# Side-chain swaps in a minibinder for acyl-protein thioesterase 1

Our target was acyl-protein thioesterase 1 from Kluyveromyces lactis.

Target sequence: MPLNAVRVASKAQPAKNVILVFHGLGDSGSGWSFLAEYLQRSPAFAHTRFVFPNAPNMRIDANGGMSMPAWFNIYDWANPDARVDVEGIKSSLKVINSFIQEQIDDGISPENIILGGFSQGAALTLASTVTSPYKLGGFFALSGFCRLKKEDLDSIAENKNKDTPVFHGHGDQDPIIPIQYGSDAKKFFEKYFHLSDYDFKSYRGMAHSTSLEEMQDLVQFLSKALKL

Starting minibinder: EDEEDQAMFSLGSLVNYFNIVKYAYLFAKARGKVSEEVERLMEKAAELYKEAKENGASVERLREIFELLRKVFERVR

A model of the two together, with the target as the first chain:
Amino acid sequence: MPLNAVRVASKAQPAKNVILVFHGLGDSGSGWSFLAEYLQRSPAFAHTRFVFPNAPNMRIDANGGMSMPAWFNIYDWANPDARVDVEGIKSSLKVINSFIQEQIDDGISPENIILGGFSQGAALTLASTVTSPYKLGGFFALSGFCRLKKEDLDSIAENKNKDTPVFHGHGDQDPIIPIQYGSDAKKFFEKYFHLSDYDFKSYRGMAHSTSLEEMQDLVQFLSKALKL
Amino acid sequence: EDEEDQAMFSLGSLVNYFNIVKYAYLFAKARGKVSEEVERLMEKAAELYKEAKENGASVERLREIFELLRKVFERVR
């Protein structure tokens, strides 16, 4: 049985690249397929396949135990010292690895795979820079953060992506994930895991969202990372 | 075309934002911590959100939805 995702075939065959995108809390793979529609306007991405995995339904404690698509639990929105669902994050990192392995089994070189995400999915993407057992082509995090401690990642670190480029965009008016959590994530990964190619960009006036300016920067990043 | 693309990107990320605020709101409401003002803001946001998802929306309408949701979230988080 294939892994649960929305899949967009490359416009030209064979597919040479894959962009995997992990959605945020309460969303879905179909909610992010607009990215494929946008990127496919350019012939540079003609041989690029897109995969938008769907998170399982999960009870979210910060929302009174209500069930929604999620990669890991959130215990409290307001308390920065709240419990972190480390085991849920680790479980979802294995799901990411399964999606990557599926693409490798289908003939895509790991260096031609880009892993990305938004919000909760971006947090997983950033953790994968440390834990991925594959050397990937690049990572992008949109409104991403990291609440993990170094100790949470040490036992599962693979460190195969120290030099792999990271694009990290964040709005300075984000009321959900304050931009400081984004810049703190960059500091955390550079300090403790020695990532050497981590580009953090602030987008003035942007909320918990994306924008044309951010997407234009993302296109430039993807083109460079995939050598297009 | 830039305005159409901007609207597409704003609408694309709106689902996550709406659901975070909606569920925070519902949890606060179940605890009796939602004023009539906040309830009206959330109802308006939900109405505009539904219209935007079904029919699309201008950048200005999407900005309005984001702002209503921000006001609700500040009150219920």

Every structure and binding outcome here was computed, and nothing was measured.

## Along the binder's first helix

A quick look at the first trial, Asp5→Asn, Gly12→Met and Val15→Arg: it seemed to hurt predicted binding badly. Losing the charge at binder position 5 turned a salt bridge with target Arg41 into a hydrogen bond. Met12 lay against target Gly31 and Phe34, and Arg15 formed a salt bridge with target Asp27, where valine had simply packed. Meanwhile, binder Phe9 lost its backbone hydrogen bond to target Thr210. Perhaps the added bulk shifted the helix, but we couldn't blame any one swap. The starting design remained our baseline.

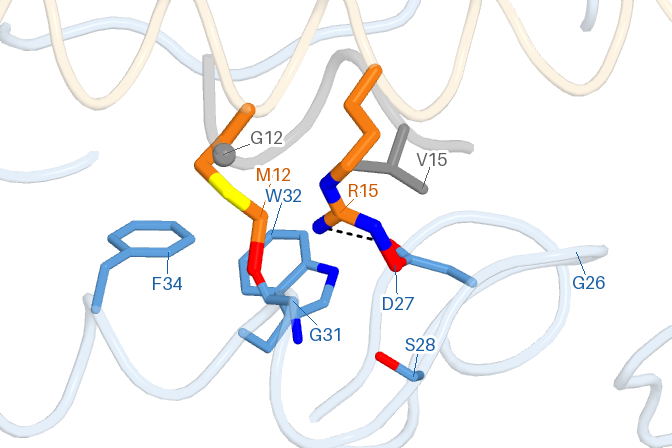
Val15→Arg and Gly12→Met near target Asp27, Gly31 and Phe34, with old side chains gray, new ones orange and target residues blue. The close-ups each come from a single predicted structure, whose polar contacts are dashed; the description keeps to bonds found in a majority of the models.

With Gln6→Phe, Asn19→Leu and Tyr23→Lys in place, the binder was predicted to bind far worse. In the baseline, Gln6 and Asn19 had hydrogen-bonded to the target backbone at Leu212 and Gly26, and Tyr23 had rested on target Asn63, Met66 and Met68. Phenylalanine and leucine side chains couldn't supply those bonds, but the variant could not be placed reliably, so its contacts were unknown.

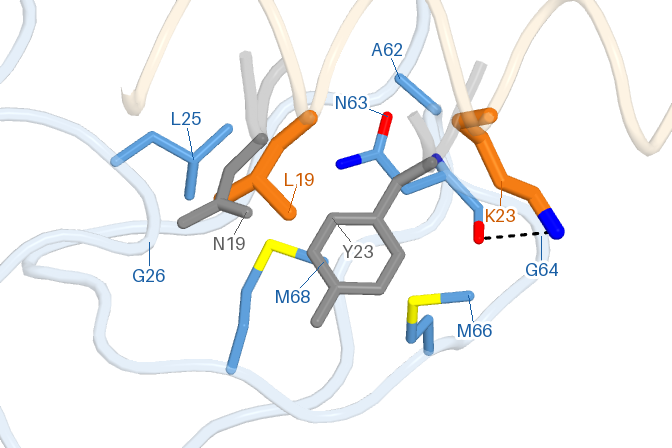
Tyr23→Lys and Asn19→Leu, shown with target Gly26, Asn63, Met66 and Met68.

Predicted binding after Ile20→Glu alone was sharply reduced. Both side chains sat against target Trp77 and Ile176, so the partners stayed while the chemistry changed. The likely cost was pulling a carboxylate out of water into nonpolar surroundings.

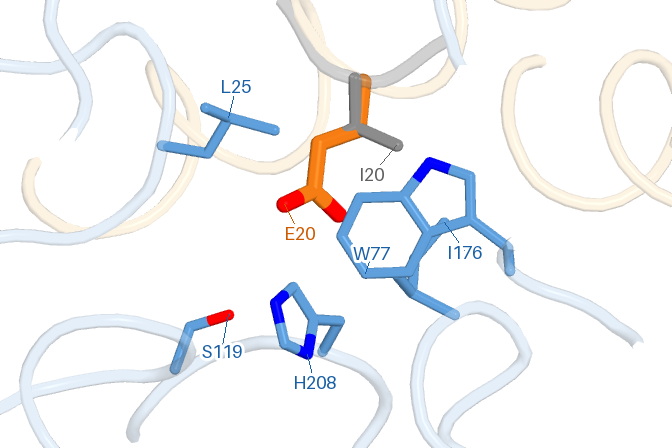
Ile20→Glu among target Leu25, Trp77 and Ile176.

What Val15→His and Phe27→Ser did, basically, was cut modelled binding steeply. His15 gained a hydrogen bond to target Asp27, but little Ser27 hardly reached the target's Ala62–Gly64 loop, which the phenyl ring had covered. Losing that cover was a plausible cause, though neither swap was tested alone.

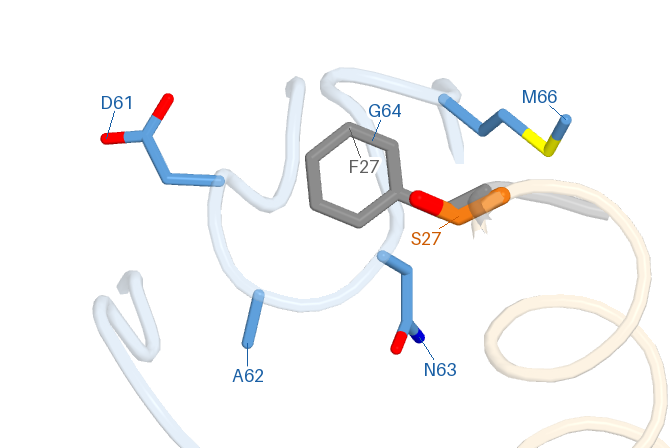
Phe27→Ser beside target Ala62, Asn63 and Gly64.

The variant with Gln6→Asn, Asn16→Ser and Tyr17→Phe underperformed the baseline in predicted binding. Asn6 and Ser16 preserved the hydrogen bonds to the target backbone at Leu212 and Leu25. However, the shorter Ser16 lost the bond to target His208 and the packing against Gly24 and Phe118. Phe17 stayed on target Pro175 and Ile176 but also let go of His208, and that double loss may have mattered.

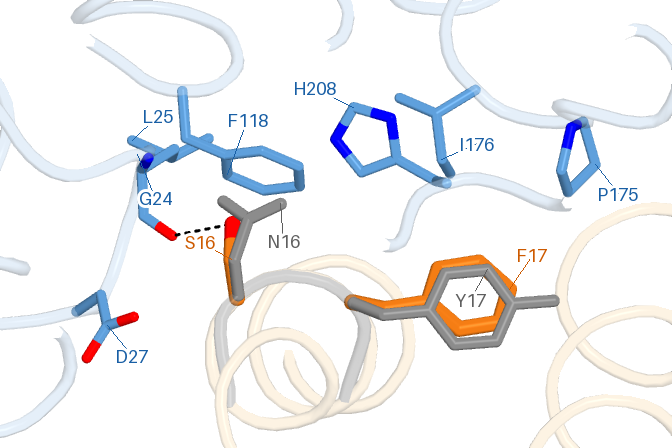
Asn16→Ser and Tyr17→Phe near target Leu25, Pro175, Ile176 and His208.

## Around target Gly26 and Phe34

The predicted affinity conferred by Asn19→His trailed that of the baseline. The binder's amide had hydrogen-bonded to the backbone of target Gly26, whereas histidine only grazed that residue. The ring was polar too, but presumably couldn't offer the same geometry.

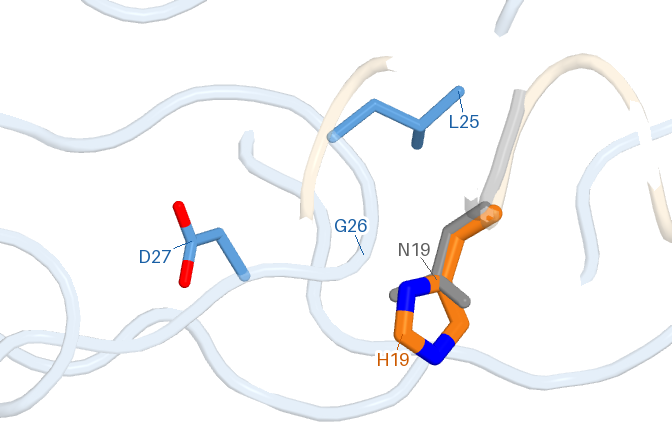
Asn19→His beside target Leu25, Gly26 and Asp27.

A quick look at Gly12→Tyr: it seemed to hurt computed binding. Glycine had scarcely touched the target. The new ring met target Phe34, but binder Met8 lost its own contact there, and binder Ser13 came away from target Phe118. Tyrosine apparently found room at its neighbours' expense.

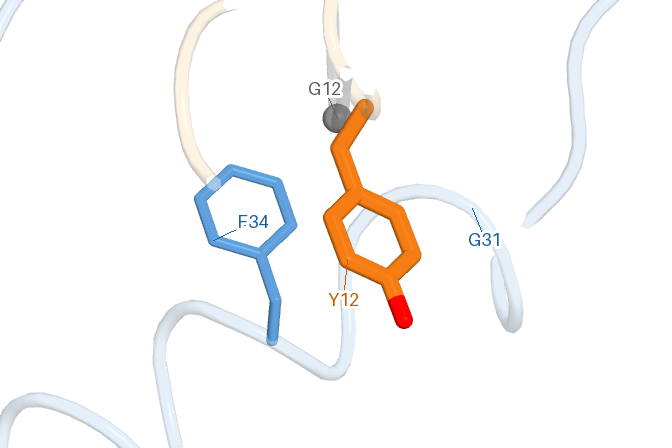
Gly12→Tyr near target Gly31 and Phe34.

## The target loops around Asn63 and Ser209

With Phe27→Tyr in place, the binder plausibly bound slightly better, according to the prediction. The ring still lay against target Asn63 and Gly64, though no longer Ala62. A hydroxyl may have suited this polar loop, but no new hydrogen bond explained the gain. Tyr27 entered the baseline.

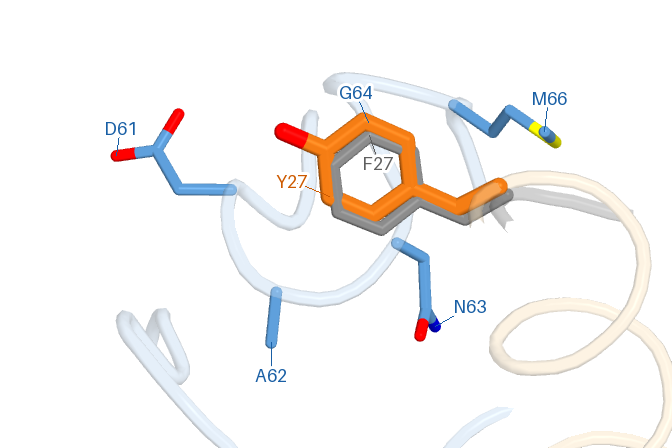
Phe27→Tyr beside target Ala62, Asn63 and Gly64.

Binding after Ser10→Met and Val15→Pro was improved in the model. Met10, like serine, only brushed target Ser209 and Thr210, while Pro15 made less contact with target Asp27 than valine had. Binder Phe66 did pick up target Ala207, but the contacts offered no clear explanation, particularly given proline's tendency to disrupt helices. Both swaps were carried forward.

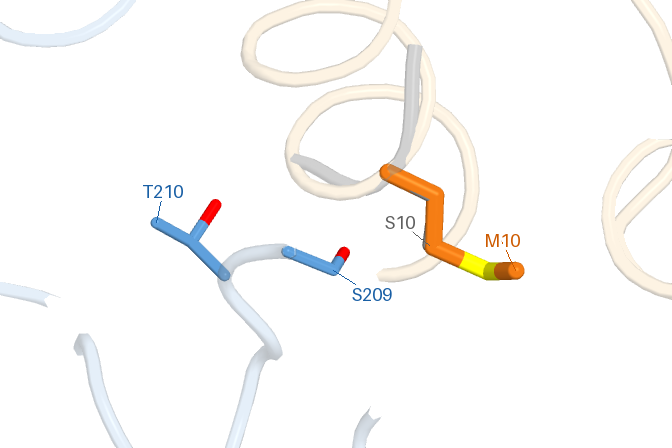
Ser10→Met near target Ser209 and Thr210.

What Tyr23→Leu did, basically, was leave predicted binding about where it was. Leucine touched the same target residues, Asn63, Met66 and Met68, suggesting that this methionine-rich patch needed nonpolar bulk more than an aromatic ring. The baseline kept Tyr23.

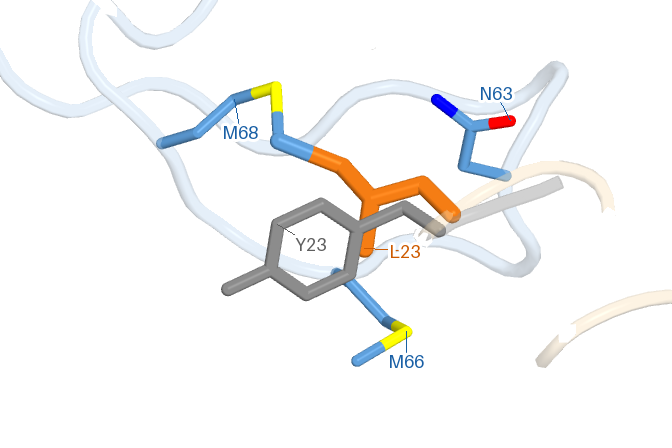
Tyr23→Leu against target Asn63, Met66 and Met68.

The variant with Met8→Leu and Ser13→His fell far below the baseline in modelled binding. Branched Leu8 lost methionine's contacts with target Phe34 and Tyr38. His13 reached more of the target, including Trp32 and Phe34, and bonded to Thr210, but gave up serine's hydrogen bond to Ser209. Binder Phe9 also lost its packing and backbone bond with target Thr210. Crowding by histidine was one possible reading, and the loss of methionine another.

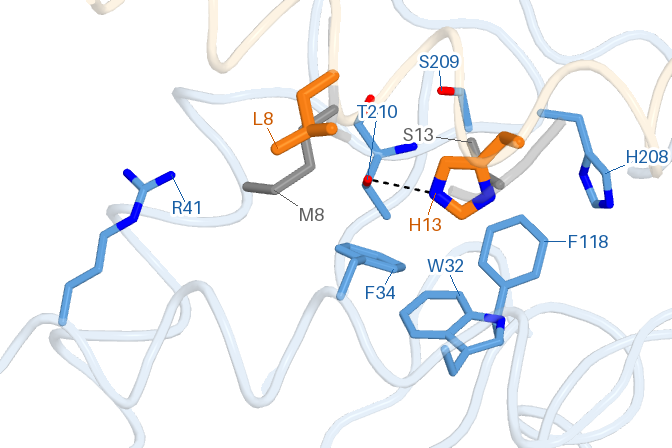
Ser13→His and Met8→Leu with target Trp32, Phe34, Arg41, Ser209 and Thr210.

## The binder's third helix

The predicted affinity conferred by Phe66→Gln, Arg70→Lys and Phe73→Trp exceeded that of the baseline. Gln66 traded packing against target Ala207 and Ser209 for a hydrogen bond to Ser209, and Lys70 touched target Pro175 as arginine had. Trp73 kept the contacts with target Trp77, Pro175 and Ile176, and added a hydrogen bond to the Pro175 backbone, something its indole NH allowed and a phenyl ring did not. The new bonds probably helped, though no swap was isolated. All three joined the baseline.

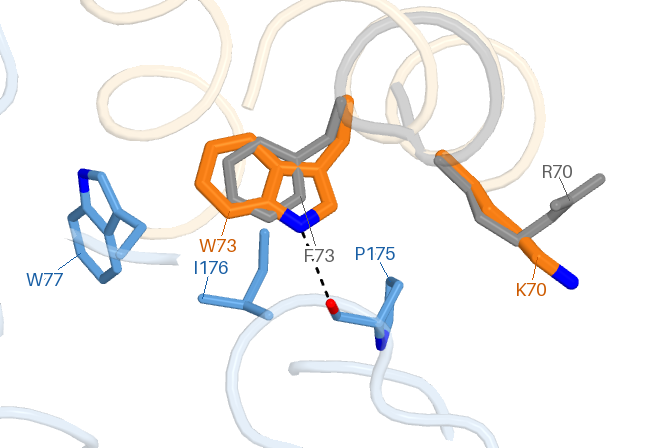
Phe73→Trp and Arg70→Lys near target Trp77, Pro175 and Ile176.

## The first helix's contact face

A quick look at Gly12→Arg, Asn16→Ser and Tyr17→Met: together they seemed roughly neutral for predicted binding. Arg12 touched target Phe34 and bonded to the backbone of target Ser30, while binder Met8 lost its aromatic partners. Ser16 again lacked the bond to target His208, but this time retained Gly24 and Phe118, and Met17 preserved tyrosine's contacts, including His208. Gains and losses may have cancelled, and the baseline stood.

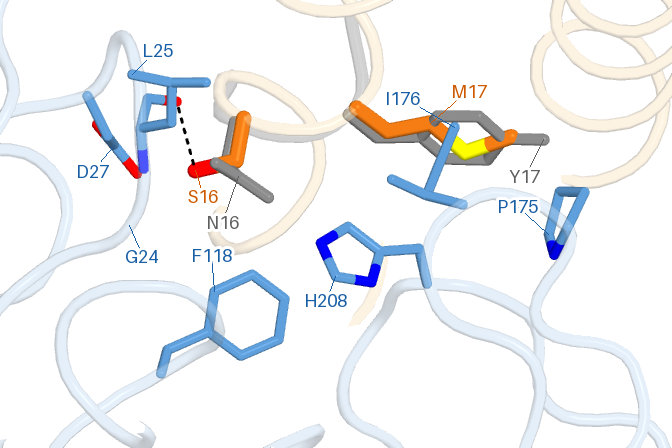
Asn16→Ser and Tyr17→Met near target Gly24, Phe118, Pro175 and His208.

With Asn19→Gln and Tyr27→Phe in place, the binder was expected to bind about the same. Gln19 touched target Gly26 without the hydrogen bond, and either ring at binder position 27 covered target Ala62 through Gly64. So that missing bond alone probably didn't explain the earlier histidine result. Neither swap was kept.

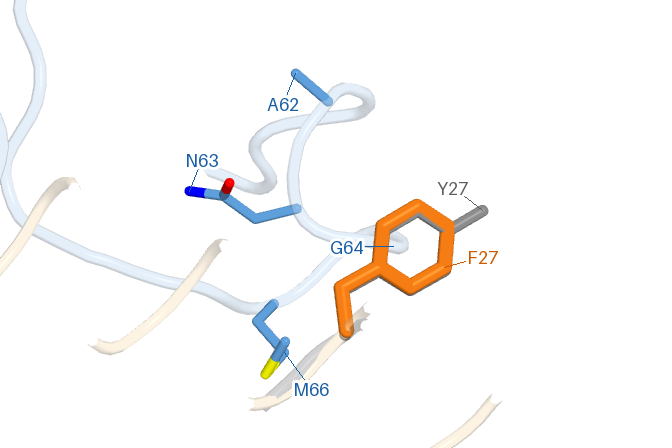
Tyr27→Phe beside target Ala62, Asn63 and Gly64.

Computed binding after Gln6→Asn was essentially unchanged. The shorter amide lost touch with target Ser211 but still packed against Leu212 and bonded to its backbone. That pointed toward binder positions 16 and 17 as the source of the earlier drop involving this swap. Gln6 stayed.

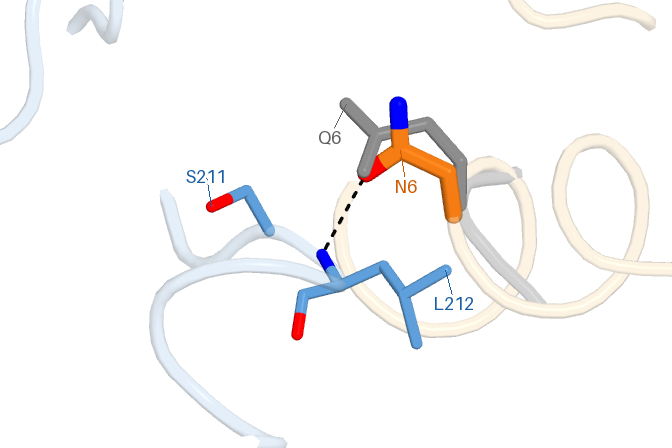
Gln6→Asn beside target Ser211 and Leu212.

## The whole interface

The best design carried Ser10→Met, Val15→Pro, Phe27→Tyr, Phe66→Gln, Arg70→Lys and Phe73→Trp. It was predicted to bind far better than the start, with a confidently modelled interface.

Final sequence: EDEEDQAMFMLGSLPNYFNIVKYAYLYAKARGKVSEEVERLMEKAAELYKEAKENGASVERLREIQELLKKVWERVR

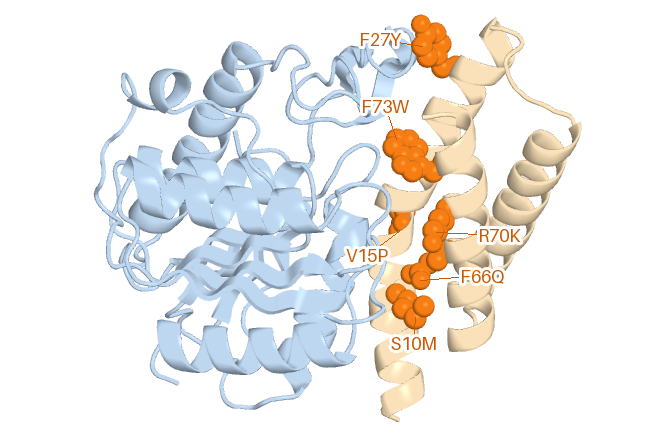
The final complex, with the target pale blue, the binder pale orange and side chains that differ from the start as orange spheres.

So what did this target want? On the binder's first helix, the predictions favored nonpolar Met8 and Phe9 against target Phe34 and Tyr38, although Phe9 was never varied. They favored hydrophobic bulk at binder positions 20 and 23, an aromatic ring at 27, and a residue at 17 that reached target His208. The binder's polar contacts came from an amide at 6, a small serine at 13, and asparagines at 16 and 19, with some latitude at those two. Met10 and Pro15 were favored as a pair, for unclear reasons. On the third helix, Gln66, Lys70 and Trp73 were favored together, combining packing with hydrogen bonds.

The clearest things to avoid were glutamate at binder position 20, histidine at 19 and tyrosine at 12. Combined swaps also cast suspicion on histidine at 13, leucine at 8, serine at 27 and losing the charge of Asp5. Overall, the predictions favored adding contacts where the existing ones could stay in place.